The target was Cysteine-rich CPCC, a bacterial protein.

Target sequence: MFYPCPCCGYLTRIEEEHGTYGICPVCYWEDDELQYREPDLPGGANDESLNEARVHFKKCGACAPMFVNDVRKPLPDEIPINNKK

Starting nanobody, numbered sequentially along the chain: QVQLVESGGGSVQAGGSLRLSCVASGDIDDILLMGWFRQAPGKEREGVAALQVARQIPYYADSVKGRFTVSLDNAKNTVYLQMNSLKPEDTALYYCAAIGPGDYSEDGNDDWAYWGQGTQVTVSA

The predicted pose of the binder on its target:
């Protein structure tokens, strides 16, 4: 029943639809529907665009460097391989 | 859209090794995770290994830990599954899969949006 975060891919979203403004606890991406649909758009719920957030996540483990101390490792149920189909 | 093509399946004796490959093409910059699944006849498809691509963090099913290794060659856009100490229980059709932006399957709670055709692995006693 969980869905992938568009920034990190871990199963941290409760709703299938985007735009809930939920915050991914693993990377801190905030679920802004417009930034999801327009991945180069900055200045929404997140200052960075989705594409910028993915670059930050690769480099530092959070959607922006300011959140590196706020994120956590994924829980077992958030790792897609651990959920049975 | 992402396309995944597996290769490297075959027949080996128990205790042997095989290396599976999965070549990704298309919108590959959008891939967040890549993984390996398997399905034996009459059984449900099960996860084997996954790799979070950006951080290169691997995950394994308990049944394969210490025997299988997932890795990525960024230059070739290829994910590998090195399978050592193979057992007859590892006999299955092995699928490569990916998580990325896009539509997801609505039935069966499948979070993996892209799937390959599968490659057969057969391990003889």
């Amino acid at each position: 029943m969980f869905y992938p975060c568009p920034c990190c891919g871990y199963l941290t979203r409760i709703e299938e639809e985007h735009g809930t403004y939920g915050i991914c606890p693993v990377c801190y991406w905030e679920d802004d529907e417009l930034q999801y649909r327009e991945p180069d758009l900055p200045g929404g719920a997140n200052d960075e665009s989705l594409n910028e957030a993915r670059v930050h996540f690769k480099k530092c483990g959070a959607c922006a460097p300011m959140f590196v101390n706020d994120v956590r490792k994924p829980l077992p149920d958030e790792i897609p391989i651990n959920n049975k189909k | 859209q992402v396309q995944l093509v597996e290769s490297g399946g075959g027949s080996v004796q128990a205790g042997g090794s095989l290396r599976l490959s999965c070549v990704a093409s298309g919108d590959i910059d959008d891939i967040l995770l890549m993984g390996w699944f398997r399905q034996a006849p009459g059984k449900e498809r099960e996860g084997v290994a996954a790799l979070q691509v950006a951080r290169q963090i691997p995950y394994y099913a308990d049944s394969v830990k210490g025997r299988f290794t997932v890795s990525l060659d960024n230059a070739k856009n290829t994910v590998y599954l090195q399978m050592n100490s193979l057992k007859p229980e590892d006999t299955a059709l092995y699928y490569c899969a990916a998580i990325g932006p896009g539509d997801y399957s609505e039935d069966g709670n499948d979070d993996w949006a892209y799937w390959g055709q599968g490659t057969q692995v057969t391990v003889s006693a």

All structures here came from computation, and the effects on binding were predicted from those modelled interfaces rather than measured.

## Mutant 1: Y59W+D111E

The starting nanobody was our first template. Its Tyr59, in CDR2, hydrogen-bonded to target Tyr10 and lay against Tyr10 and Ile79, while Asp111, in CDR3, touched target Pro4 and Leu11. Predicted binding was greatly reduced. No reliable pose emerged, so we could only suspect that tryptophan's bulk or missing hydroxyl was involved.

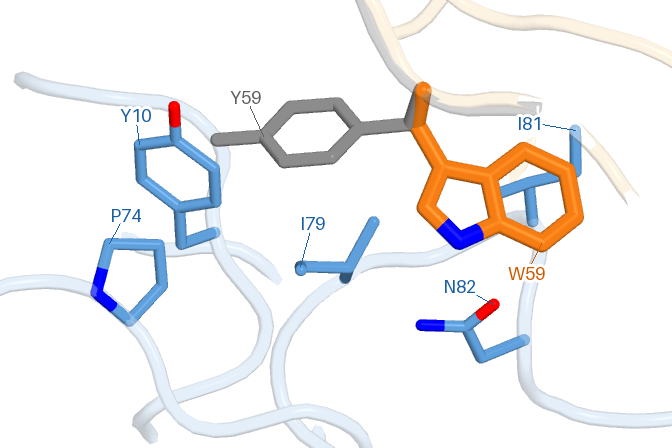
Y59W overlaid on the template's pose near target Tyr10 and Ile79, with the old side chain gray, the new one orange and target residues blue. Only one of the repeated predictions is pictured each time, with dashes for its possible hydrogen bonds; the description keeps to bonds found in a majority of the models.

## Mutant 2: L32I+R55L

Leu32, in CDR1, rested on target Pro6, Cys8 and Gly9. Arg55, in CDR2, lay along target Phe57, Lys58 and Gly61 and hydrogen-bonded to the backbone of Lys58 and Lys59, at the end of a helix. The pair was expected to hurt badly. Ile32 lost Gly9, and Leu55 kept only Phe57 and Lys58. Leucine's side chain cannot form hydrogen bonds, which probably weakened the hold on that helix.

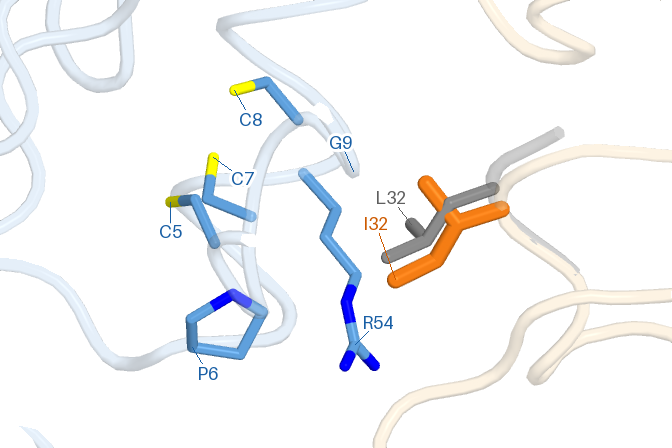
L32I beside target Pro6, Cys8 and Gly9.

## Mutant 3: Y59W+D110Y

Here the tyrosine bonded to target Tyr10 was replaced along with CDR3's Asp110, which only grazed target Lys85. This was predicted to be very harmful. Again the complex could not be modelled with confidence. Two such results sharing Y59W cast suspicion on tryptophan, without isolating it.

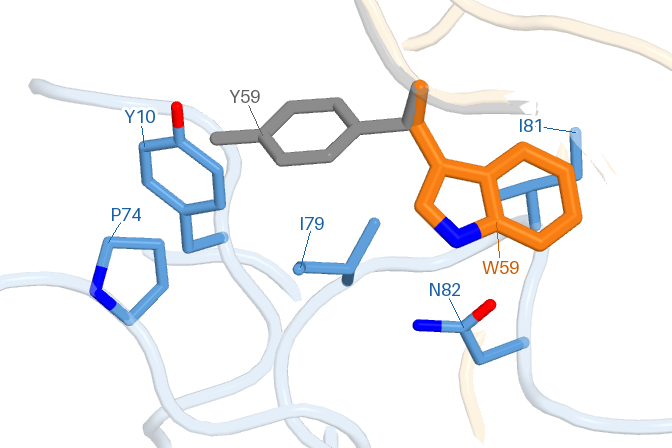
Y59W superimposed on the template's pose, near target Tyr10, Ile79 and Ile81.

## Mutant 4: P101Y+D111E

Both mutations were in CDR3, where Pro101 touched only target Arg54 and Asp111 met Pro4 and Leu11. Predicted binding improved, and this mutant became the template.

Tyr101 reached target Pro6, Tyr36, Pro39, Leu50 and Arg54 and hydrogen-bonded to the backbone of Tyr36. The longer Glu111 added target Pro80, and the binder's Tyr104 gained a bond to target Arg13. An aromatic ring covering a largely nonpolar patch was a plausible explanation, though either mutation could have contributed. Glu111 was evidently tolerable, pointing further toward Y59W in the first mutant.

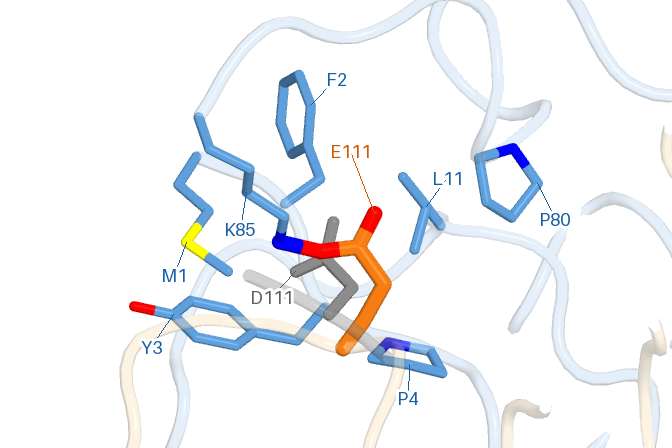
D111E among target Pro4, Leu11 and Pro80.

## Mutant 5: L33F+G102L

In CDR1, Leu33 sat against target Gly9 and Pro80. In CDR3, Gly102 made a backbone hydrogen bond to target Tyr36. These mutations were expected to help, and both entered the template.

Phe33 kept the old contacts and added target Tyr10, while Leu102 leaned on Tyr36. The extra nonpolar contact apparently outweighed the loss of hydrogen bonds from binder residues 101, 102 and 104.

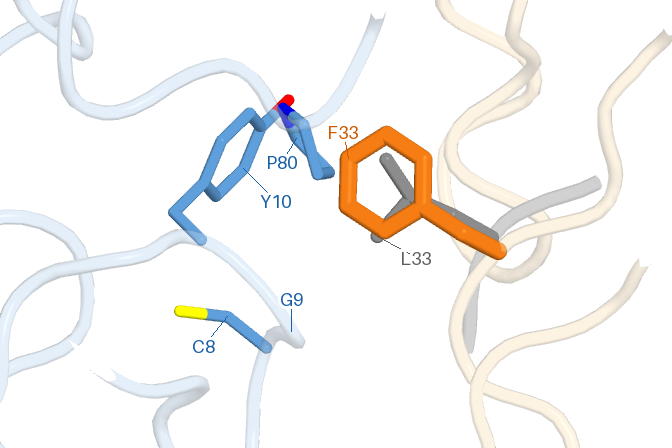
L33F next to target Gly9, Tyr10 and Pro80.

## Mutant 6: R55L+D110E

Arg55 still held the end of the target's helix, and Asp110 now hydrogen-bonded to target Asn83. Replacing them was predicted to be severely harmful. The model gave no dependable pose to inspect, but the repeated involvement of R55L suggested that arginine's backbone bonds mattered.

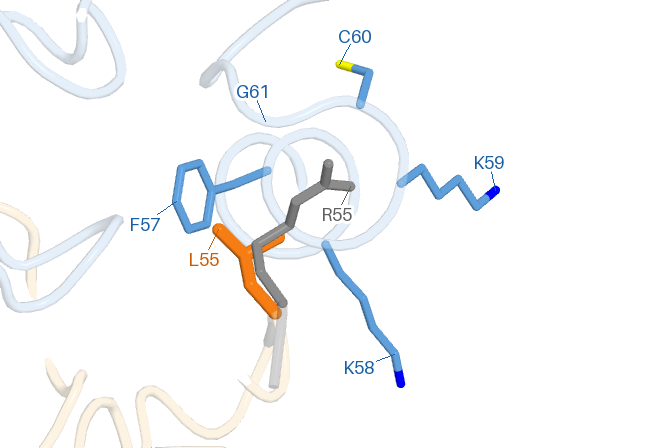
R55L placed on the template's pose beside target Phe57, Lys58 and Lys59.

## Mutant 7: I57Y+Y101R

The binder's Ile57, in CDR2, just brushed target Tyr10, while Tyr101 covered target Pro6, Pro39, Leu50 and Arg54. Predicted binding was essentially unchanged, and we kept the template.

Tyr57 remained peripheral. Arg101 retained the proline and leucine contacts and bonded to the backbone of target Tyr36, but brought its positive charge near Arg54. Those effects may have cancelled, suggesting that reach mattered more here than aromaticity.

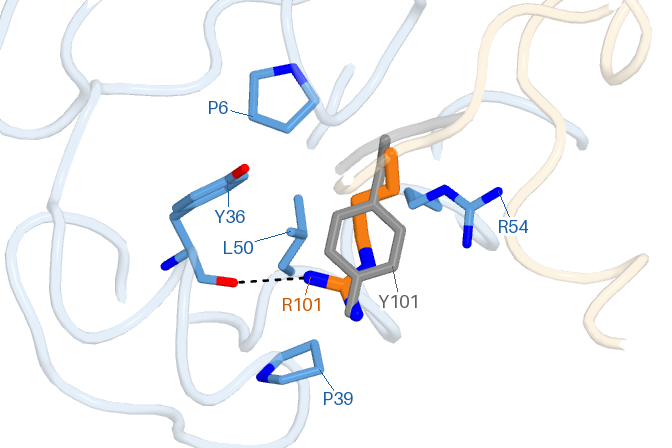
Y101R with target Pro6, Tyr36, Pro39, Leu50 and Arg54.

## Mutant 8: D110G+W112Y

In CDR3, Asp110 bonded to target Asn83, and Trp112 lay on target Pro80 and hydrogen-bonded to its backbone. The combination was predicted to be helpful and was carried forward as the template.

Tyr112 preserved both interactions with Pro80, while Gly110 only skimmed the target's tail. Binder residues 109, 111 and 112 now all used their backbones to hydrogen-bond to target Asn83, and Glu111 and Tyr112 also pressed against it. A flexible glycine and a smaller ring may together have let the loop settle along the tail.

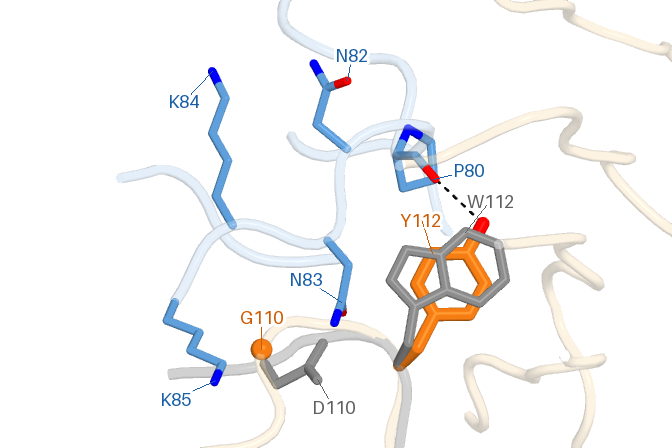
W112Y and D110G near target Pro80, Asn83, Lys84 and Lys85.

## Mutant 9: D30W+Y59S

CDR1's Asp30, initially salt-bridged to target Arg54, now scarcely reached it. Tyr59 still engaged target Tyr10 and Ile79. Predicted binding fell sharply.

Trp30 met target Asn51 and Arg54, but Ser59 retained only Ile79, and the binder's Glu111 lost target Pro4 and Leu11. Serine has a hydroxyl too, yet was presumably too short to deliver it to Tyr10.

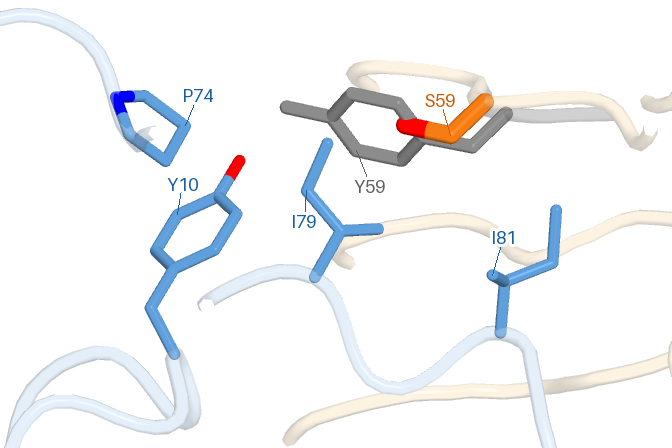
Y59S with target Tyr10 and Ile79.

## Mutant 10: R55G+N109T

These mutations removed the arginine at the target's helix end and altered CDR3's Asn109, whose backbone bonded to target Asn83. They were expected to hurt a great deal. The pose was too uncertain to interpret, although glycine could supply none of arginine's side-chain interactions.

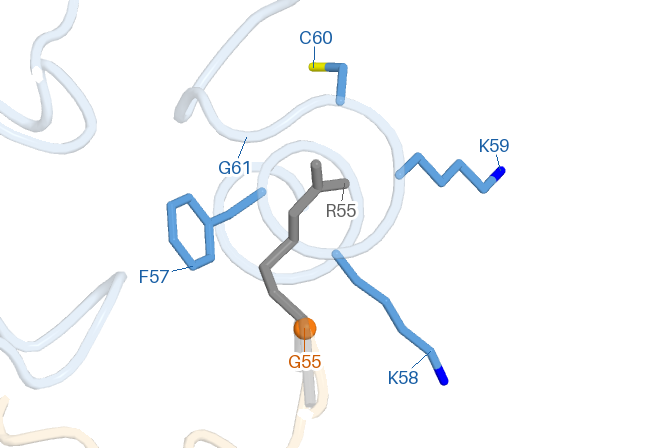
R55G overlaid on the template's pose near target Phe57, Lys58 and Gly61.

## Mutant 11: R55H+Y112R

Arg55 bonded to the backbone of target Lys58 and Lys59, and Tyr112 held target Pro80 and Asn83. Here, predicted binding was strongly reduced.

The pose shifted. His55 bonded to the backbone of target Phe57 and Lys58 but no longer reached Lys59 or Gly61, and Arg112 found no stable partner. Histidine's shorter reach and the loss of a ring against Pro80 could both have been responsible.

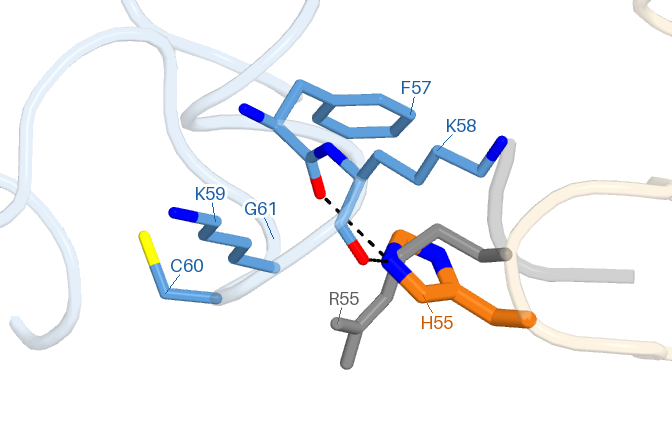
R55H beside target Phe57, Lys58 and Lys59.

## Mutant 12: A54E+R55L

The CDR2 neighbours Ala54 and Arg55 both rested on target Phe57 and Lys58. Changing them together was predicted to be highly harmful, and no trustworthy pose resulted. Glutamate might in principle have paired with Lys58, but it may have crowded Phe57, and leucine again removed the hydrogen-bonding side chain.

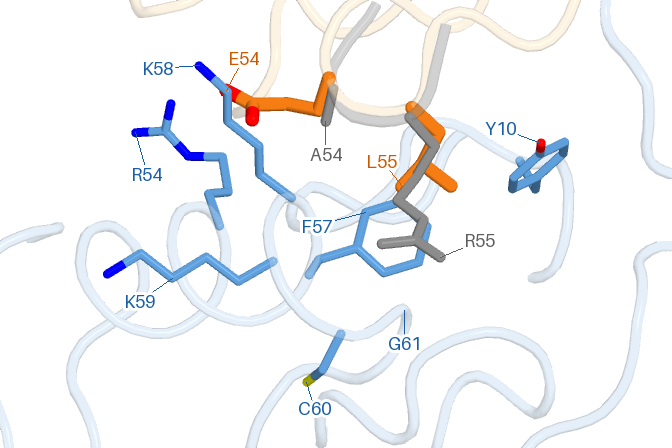
R55L and A54E superimposed on the template's pose near target Phe57, Lys58 and Lys59.

## Mutant 13: D30W+L32W

In CDR1, Asp30 lay at the fringe of target Arg54, and Leu32 sat on target Pro6, Cys8 and Gly9. The two tryptophans were expected to hurt.

Trp30 lay against Arg54, and Trp32 added target Pro4. However, binder Asp29 lost its backbone bond to Arg54, Ile99 lost Pro4, and Tyr101 lost target Pro39. The large rings seemed to gain contact at their neighbours' expense.

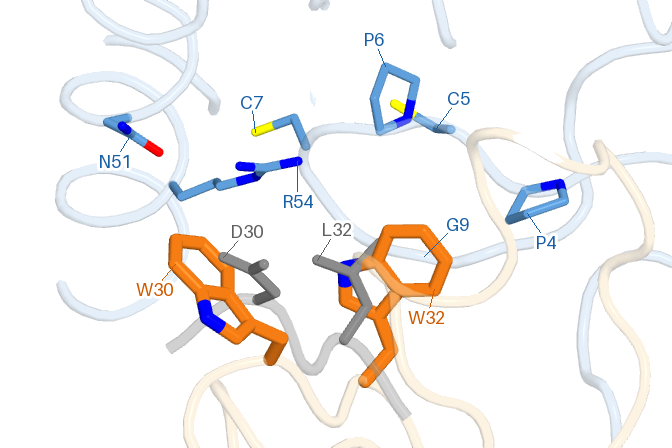
L32W and D30W near target Pro4, Pro6, Gly9 and Arg54.

## Mutant 14: L32I+D107N

Leu32 contacted the target's cysteine-bearing loop, whereas CDR3's Asp107 had no consistent partner. Predicted binding was reduced.

Ile32 kept the same partners, Asn107 remained free, and the binder's Ala54 lost target Phe57. Isoleucine's branching near the backbone might have subtly altered the fit, but the contacts offered no clear explanation.

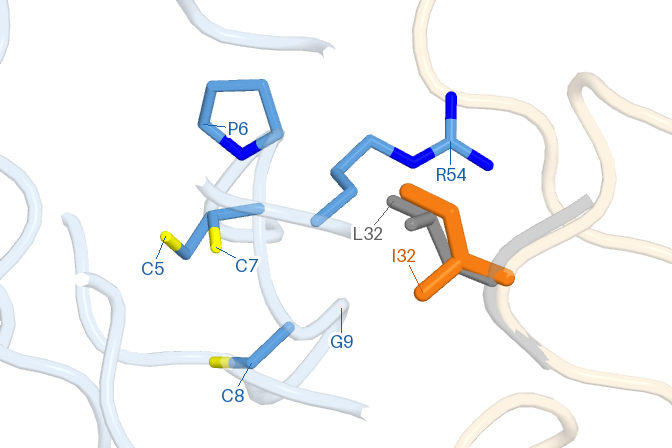
L32I against target Pro6, Cys8 and Gly9.

## Mutant 15: F33M+Y59R

Both original rings touched target Tyr10, with Phe33 also on Gly9 and Pro80 and Tyr59 on Ile79. This mutant showed a large drop in predicted binding.

Met33 kept its partners. Arg59 left Tyr10, forming a salt bridge with target Asp77 and a bond to the backbone of Ile79. The pose moved, and the binder lost contacts with target Pro6, Arg54 and Phe57. An attractive new charge pair had apparently come at the cost of the wider fit.

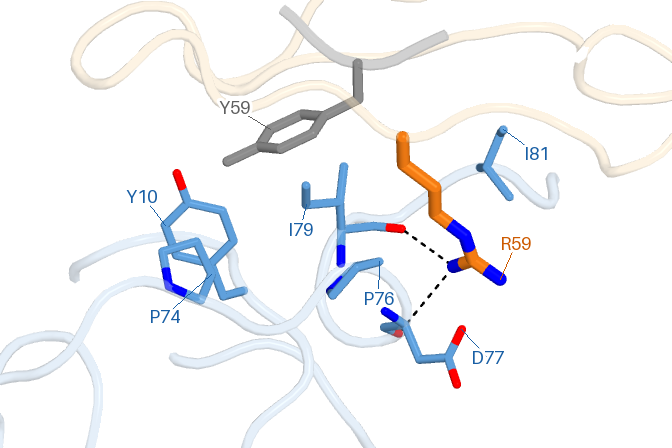
Y59R near target Tyr10, Asp77 and Ile79.

## Mutant 16: D29E+D107A

Asp29, in CDR1, hydrogen-bonded through its backbone to target Arg54, and Asp107 made no lasting contact. These mutations were predicted to be harmless but offered no gain, so the template stayed.

Glu29 kept the bond, which needed no particular side chain, and Ala107 stayed clear of the target. This tolerance at 107 made L32I the likelier cause of the loss with L32I+D107N.

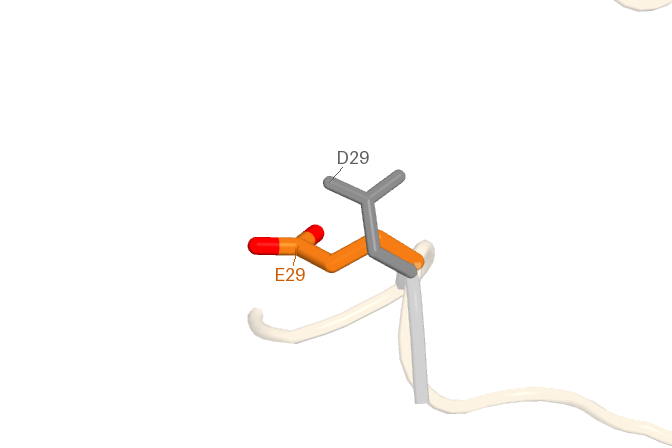
D29E, with no target residue near enough to be drawn.

## Mutant 17: F33T+I99L

Phe33 spanned target Gly9, Tyr10 and Pro80, while CDR3's Ile99 bridged target Pro4 and Pro80. The pair was expected to hurt substantially.

Each new residue kept only Pro80, and the binder's Glu111 also lost Pro4. Threonine was probably too small, and leucine perhaps differently shaped enough, to leave this nonpolar centre poorly filled. New CDR3 contacts with target Tyr3, Glu16 and Tyr36 did not compensate.

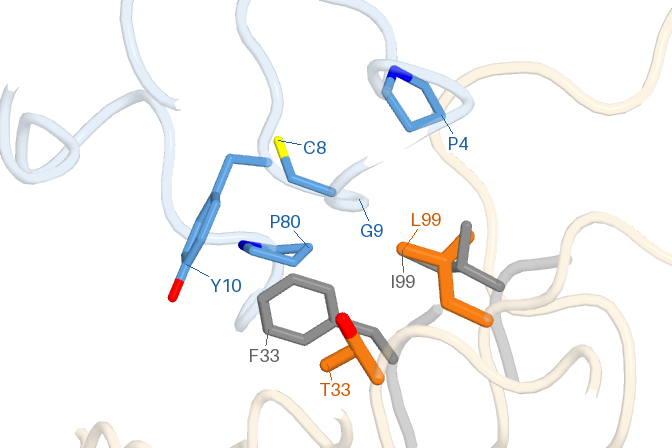
F33T and I99L among target Pro4, Gly9, Tyr10 and Pro80.

## Mutant 18: Y59W+G110R

Tyr59 held target Tyr10 and Ile79, and Gly110 lightly touched target Asn83, Lys84 and Lys85. Predicted binding was much reduced.

In a shifted pose, Trp59 lay on target Ile79 and Ile81 without engaging Tyr10, and Arg110 bonded to the backbone of target Phe2. As with serine and arginine at position 59, losing Tyr10 was a likely cause, though Arg110 may have contributed.

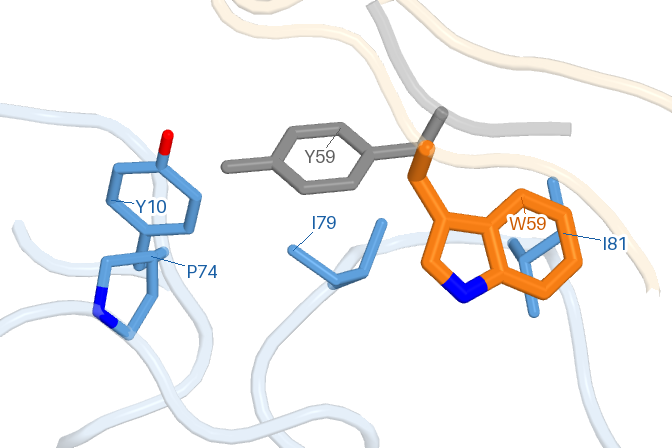
Y59W with target Tyr10, Ile79 and Ile81.

## What the target asked for

The best design was mutant 8, carrying L33F+P101Y+G102L+D110G+D111E+W112Y. Its modelled interface was confident, and its predicted binding was greatly improved over the start.

Final sequence: QVQLVESGGGSVQAGGSLRLSCVASGDIDDILFMGWFRQAPGKEREGVAALQVARQIPYYADSVKGRFTVSLDNAKNTVYLQMNSLKPEDTALYYCAAIGYLDYSEDGNGEYAYWGQGTQVTVSA

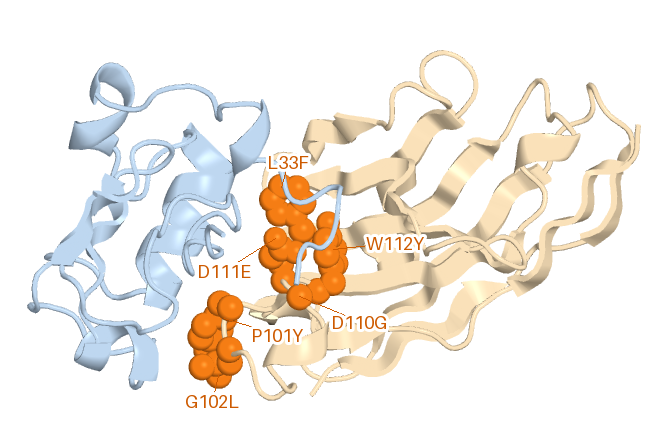
The whole final complex, with the target pale blue, the binder pale orange and side chains that differ from the start as orange spheres.

Because mutations came in pairs, individual preferences remained inferences. In CDR2, the predictions favored Tyr59, whose ring and hydroxyl suited target Tyr10, and Arg55, long enough to lie along the helix end and bond to its backbone. Every mutant replacing either fared far worse. Beside them, binder Gln52 bonded to the backbone of target Cys8, and little Ala54 fitted against Phe57.

In the centre, the predictions favored well-fitting nonpolar side chains: Leu32 on the cysteine-bearing loop, Phe33 across target Gly9, Tyr10 and Pro80, and Ile99 between the target's prolines. In CDR3, they favored a large residue at 101 over target Pro6, Pro39 and Leu50, with Leu102 on Tyr36. Gly110, Glu111 and Tyr112 together suited the stretch from target Pro80 to Asn83.

Binder positions 29, 57 and 107 appeared tolerant of the substitutions tried. The predictions argued against crowding CDR1 with tryptophans, shrinking residue 33 to threonine, replacing the ring at 112 with arginine, or trading the established hydrogen bonds of CDR2 for new contacts elsewhere.